The target was a copper(I)-binding protein from an unclassified Candidatus Kentron: MRTIVISLLLVVWTATGCTMDRSEADITITDPWIREAPPGANALAGYMLLRNRSDTDINLVNAEGPDFDTIMFHETITRSGMATMVHLEQIRIPGQKQIAFQPGGMHLMLMQPKRNLTVGDESTIILTFAGGKEVIAEFKVRKSSSNHTTISGDSNTNSKHH

The starting binder was a nanobody (VHH): QVQLAETGGGLVQPGGARTLSCAASESILSLDSIGWYRQAPGKPRELVAEISRDGKIKYGDSLKGRFTISRDNAANTVNLQMNNLAPEDTALYYCNAAVVSGSIIILYWGQGTQVTVSS

The site comprised a target loop around Arg22 to Asp26 and strand segments at Ile27 to Ile29 and Gly132 to Glu138. The binder's CDR1 met the loop, while its CDR3 paired backbone to backbone with target Glu134 and Ile136 and laid hydrophobic side chains across the strands. Numbering is sequential along each chain and follows no antibody scheme.

All structures and binding outcomes were computed, and none was measured experimentally. Each variant carried one swap in the binder and was compared with the baseline, the best design up to that point.

## Variant 1: Val100 to Ile

No effect on affinity was expected from Val100 to Ile. The backbone of Val100, in CDR3, had hydrogen-bonded to target Arg22, which isoleucine only grazed. The pose shifted, and binder Ile104 lost its contact with target Ile29. These losses did not explain the neutral result, and the baseline was retained.

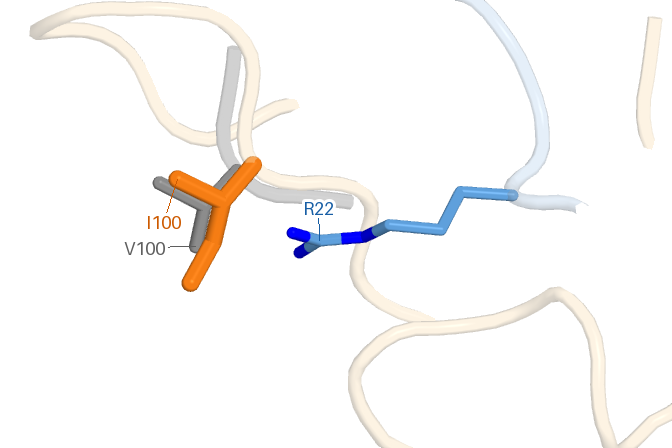
Val100 to Ile beside target Arg22, with the old side chain in gray, the new one in orange and target residues in blue. The close-ups each come from a single predicted structure, whose polar contacts are dashed; the description keeps to bonds found in a majority of the models.

## Variant 2: Asp32 to Ser

On this prediction, Asp32 to Ser would make binding much weaker. Asp32, in CDR1, had formed a salt bridge with target Arg22, and with serine the binder could not be placed reliably. A short, neutral side chain probably could not replace the attraction between carboxylate and guanidinium. Asp32 was kept.

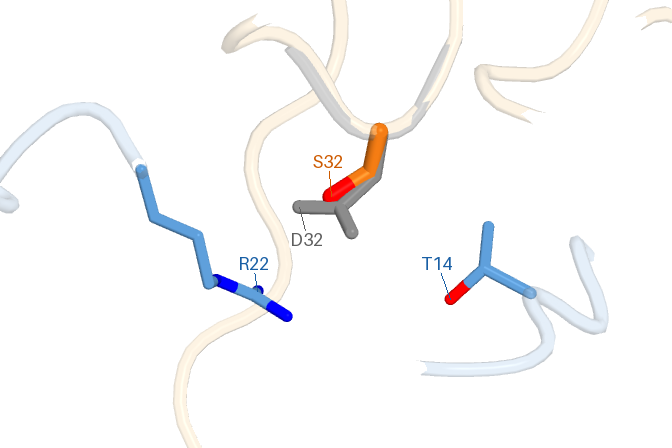
Asp32 to Ser, overlaid on the earlier design's pose, with target Thr14 and Arg22.

## Variant 3: Leu107 to Phe

Leu107 to Phe made predicted binding weaker. Leu107, in CDR3, had shared a backbone hydrogen bond with target Glu134 and rested against target Ile136. The variant gave no dependable binding geometry, perhaps because a rigid aromatic ring suited this strand less well. The swap was discarded.

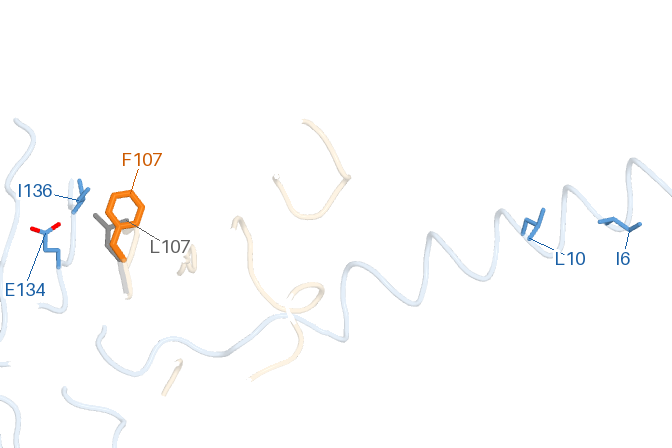
Leu107 to Phe with target Ile6, Leu10, Glu134 and Ile136.

## Variant 4: Ser103 to Pro

Introducing Ser103 to Pro gave looser modelled binding. Ser103 had only brushed target Ile136, Ala137 and Glu138, and the variant's placement was uncertain. Proline restricts the backbone and lacks an amide hydrogen, so it may have distorted CDR3 just before the paired segment. The baseline stood.

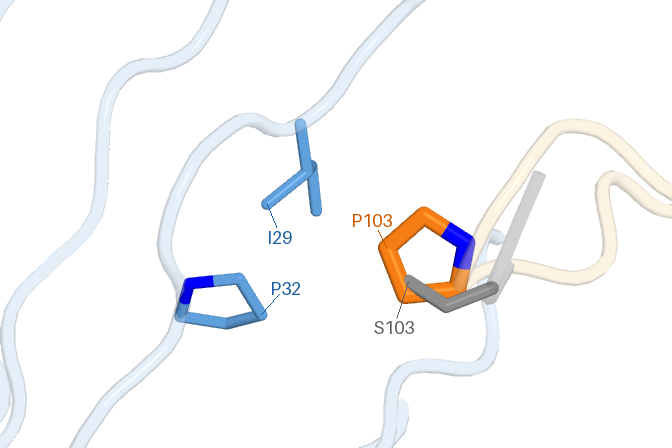
Ser103 to Pro with target Ile29 and Pro32.

## Variant 5: Ile106 to Val

Judged against the baseline, the predicted effect of Ile106 to Val on binding was an improvement. Ile106, in CDR3, had lain against target Ala25, Ile27, Lys133 and Val135, and valine kept all but Ile27. As the pose shifted, binder Val99 gained packing against target Ala25 and binder Tyr108 against target Asp26, while binder Gln1 lost its backbone hydrogen bond to that aspartate. The smaller side chain may have let its neighbors settle closer to the target loop. This variant became the baseline.

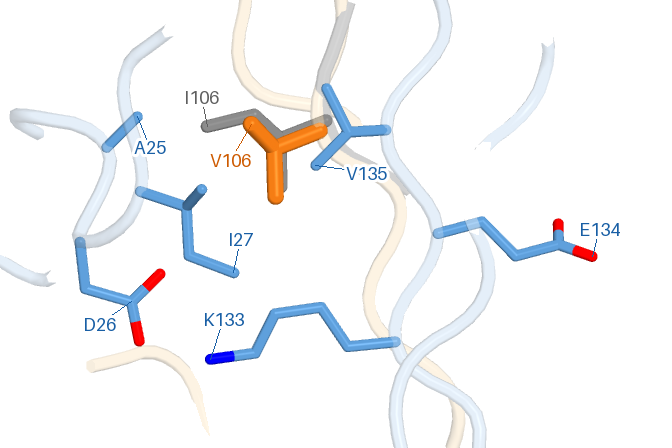
Ile106 to Val with target Ala25 through Ile27 and Lys133 through Val135.

## Variant 6: Glu26 to Asp

The expected effect of binder Glu26 to Asp on affinity was beneficial. Both acids hydrogen-bonded from CDR1 to target Ser23, so the contacts alone did not account for the gain. The shorter aspartate may have given up less freedom in forming the same bond. The swap joined Val106 in the baseline.

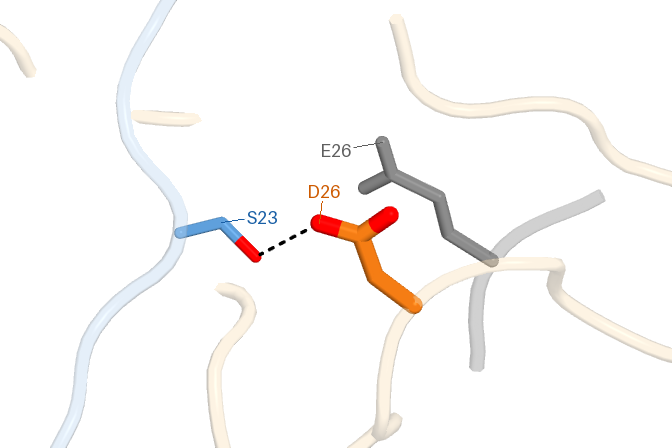
Binder Glu26 to Asp with target Ser23.

## Variant 7: Ile105 to Leu

According to the prediction, Ile105 to Leu would weaken binding. Leucine preserved the backbone hydrogen bond between CDR3 and target Ile136 and added packing against that residue, while binder Arg45 gained a salt bridge with target Glu134. These gains left the decline unexplained, although β-branched isoleucine may have better supported an extended strand. Ile105 stayed.

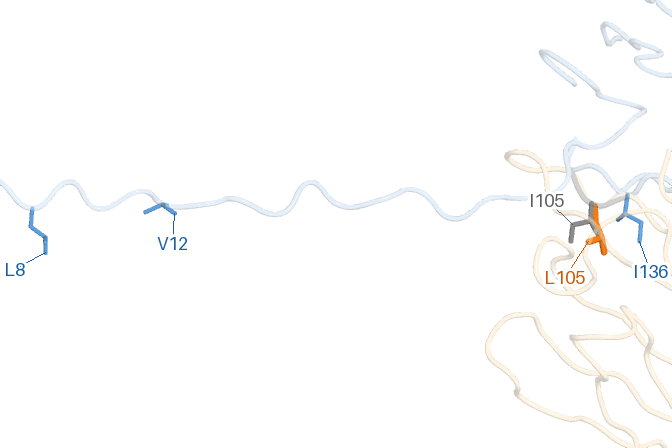
Ile105 to Leu with target Leu8, Val12 and Ile136.

## Variant 8: Asp32 to His

Asp32 to His made computed binding far weaker. The salt bridge with target Arg22 disappeared, histidine found no lasting partner on the target, and the pose moved. A bulkier ring without negative charge was probably a poor match for arginine. The swap was rejected.

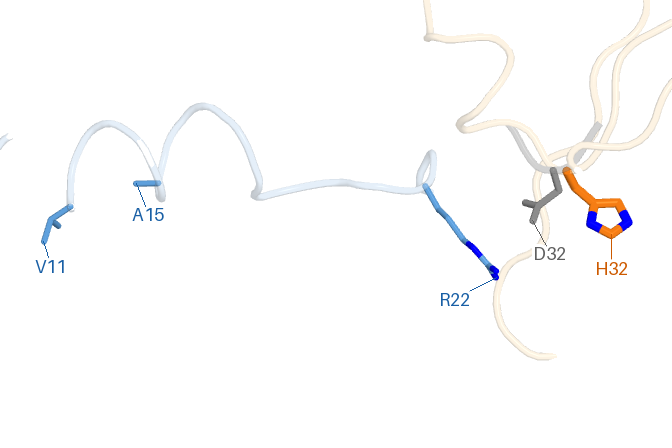
Asp32 to His with target Val11, Ala15 and Arg22.

## Variant 9: Asp32 to Ser

When Asp32 to Ser was introduced alongside binder Asp26 and Val106, predicted binding became much looser. The baseline's salt bridge to target Arg22 was no longer possible, and no reliable pose emerged. The two adopted swaps apparently could not compensate for the missing charge, and Asp32 remained.

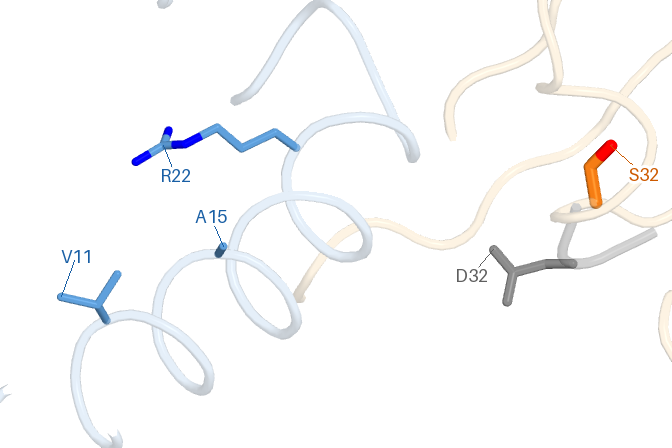
Asp32 to Ser with target Val11, Ala15 and Arg22.

## Variant 10: Asp54 to Trp

Relative to the baseline, Asp54 to Trp brought a reduction in modelled binding. Neither residue at this CDR2 position made persistent contact with the target, so the contacts offered no explanation. Exchanging a small acid for a large aromatic may have altered the loop's shape or electrostatics. Asp54 was retained.

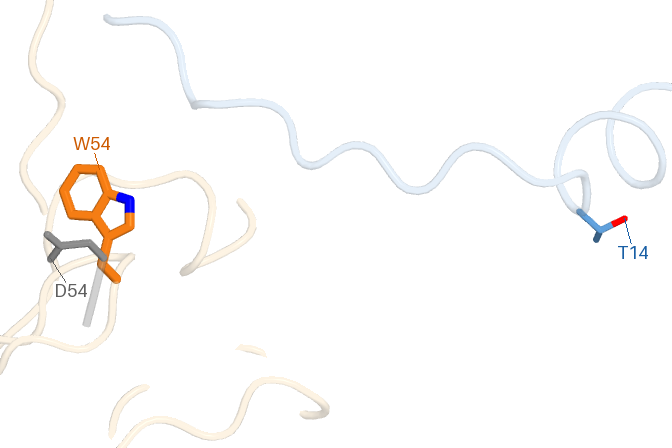
Asp54 to Trp with target Thr14.

## Variant 11: Asp32 to Gln

The computed effect of Asp32 to Gln on affinity was strongly detrimental. Where aspartate had paired with target Arg22, glutamine left the binder without a well-defined position. Glutamine can hydrogen-bond but is neutral, which suggested that polarity alone was insufficient here. The baseline was unchanged.

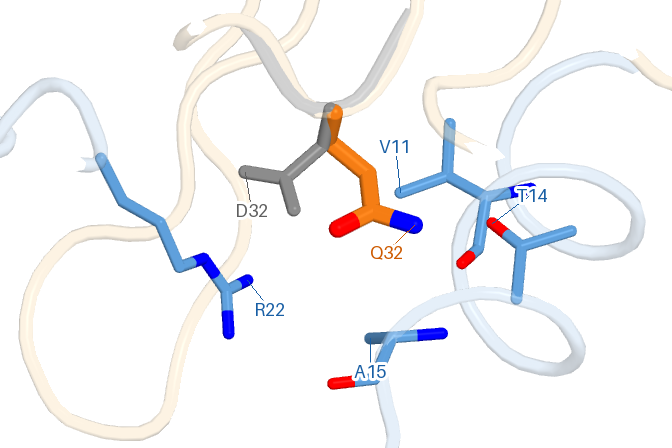
Asp32 to Gln, overlaid on the earlier design's pose, with target Val11, Thr14, Ala15 and Arg22.

## Variant 12: Tyr108 to Ser

As modelled, Tyr108 to Ser would make binding much weaker. Tyr108, at the end of CDR3, had hydrogen-bonded to both the backbone and side chain of target Asp26 and leaned against that residue and target Lys133. The variant could not be positioned with confidence. Serine kept a hydroxyl but probably lacked the reach and packing surface of the ring. Tyr108 was kept.

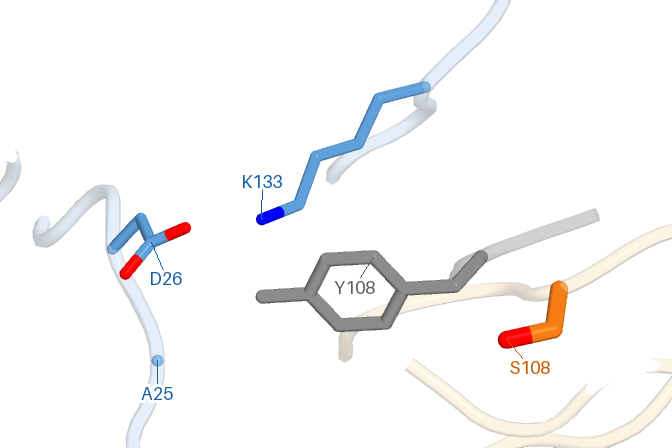
Tyr108 to Ser with target Ala25, Asp26 and Lys133.

## Variant 13: Leu107 to Phe

Leu107 to Phe, now made on the updated baseline, weakened predicted binding. Phenylalanine held the backbone hydrogen bond to target Glu134 and the contact with target Ile136, but lost the packing that leucine made against Glu134 in this baseline. Together with variant 3, this suggested that side-chain shape mattered beyond hydrophobicity. Leu107 remained.

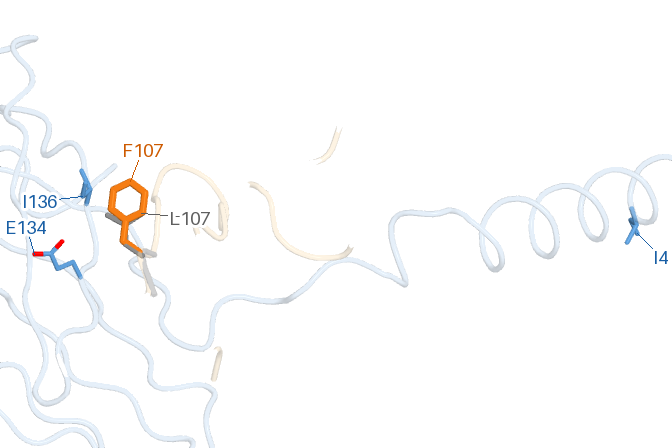
Leu107 to Phe with target Ile4, Glu134 and Ile136.

## Variant 14: Ser103 to Asn

Introducing Ser103 to Asn gave tighter predicted binding. In this baseline serine had only skimmed target Ile136, whereas asparagine also lightly reached target Ile29, Pro32, Ala137 and Glu138. Such faint contacts did not firmly explain the gain. Asparagine may have filled a little more space while allowing a CDR3 turn that proline could not. The swap was carried forward.

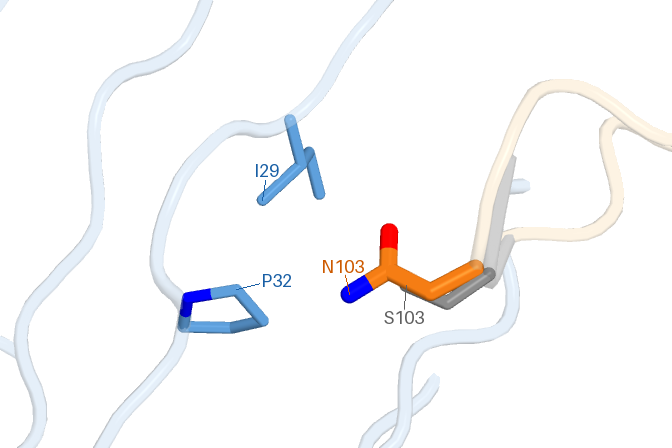
Ser103 to Asn with target Ile29 and Pro32.

## Variant 15: Val99 to Ser

Against the new baseline, the effect of Val99 to Ser was a large reduction in computed binding. Val99, in CDR3, had nestled against target Ser23 and Ala25, and the variant yielded no trustworthy pose. The smaller, polar serine probably removed nonpolar support for the target loop. The swap was not adopted.

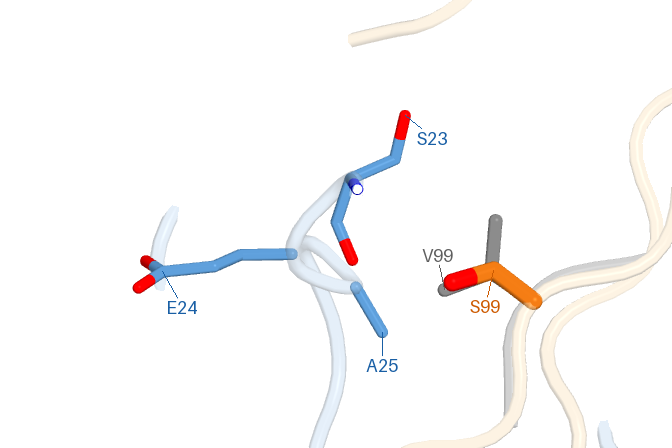
Val99 to Ser, overlaid on the earlier design's pose, with target Ser23, Glu24 and Ala25.

## The final design and the target's preferences

The best design was variant 14, which carried Glu26 to Asp, Ser103 to Asn and Ile106 to Val: QVQLAETGGGLVQPGGARTLSCAASDSILSLDSIGWYRQAPGKPRELVAEISRDGKIKYGDSLKGRFTISRDNAANTVNLQMNNLAPEDTALYYCNAAVVSGNIIVLYWGQGTQVTVSS

Its predicted binding was far better than that of the starting nanobody, although confidence in the modelled interface was moderate.

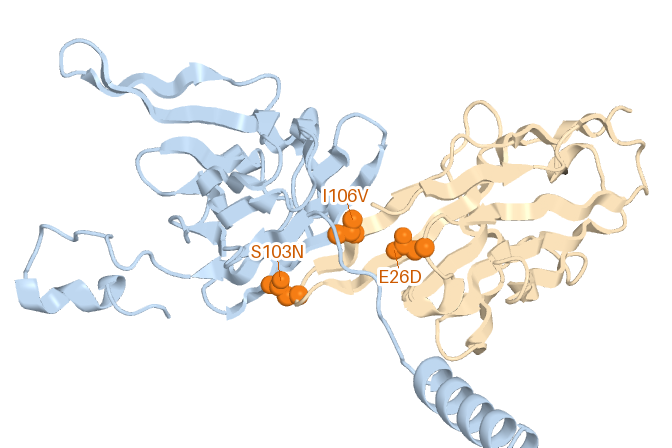
The whole final complex, with the target in pale blue, the binder in pale orange and side chains that differ from the start as orange spheres.

At the target loop, the predictions favored a negative charge at binder position 32, facing target Arg22, and aspartate over glutamate at binder position 26, facing target Ser23. They also favored nonpolar Val99 against target Ser23 and Ala25, and the ring and hydroxyl of Tyr108 against target Asp26 and Lys133.

Along the strands, the favored CDR3 paired its backbone with target Glu134 and Ile136 and presented aliphatic side chains of particular shapes: isoleucine at 105, the smaller valine at 106 and leucine at 107. Binder Ile104 covered target Thr28, Ile29, Val135 and Ala137 but was never varied. At the interface edge, asparagine was preferred at binder position 103.

The predictions argued most strongly against serine, histidine or glutamine at binder position 32 and against serine at 99 or 108. They also disfavored tryptophan at 54, proline at 103, phenylalanine at 107 and, despite its added contacts, leucine at 105.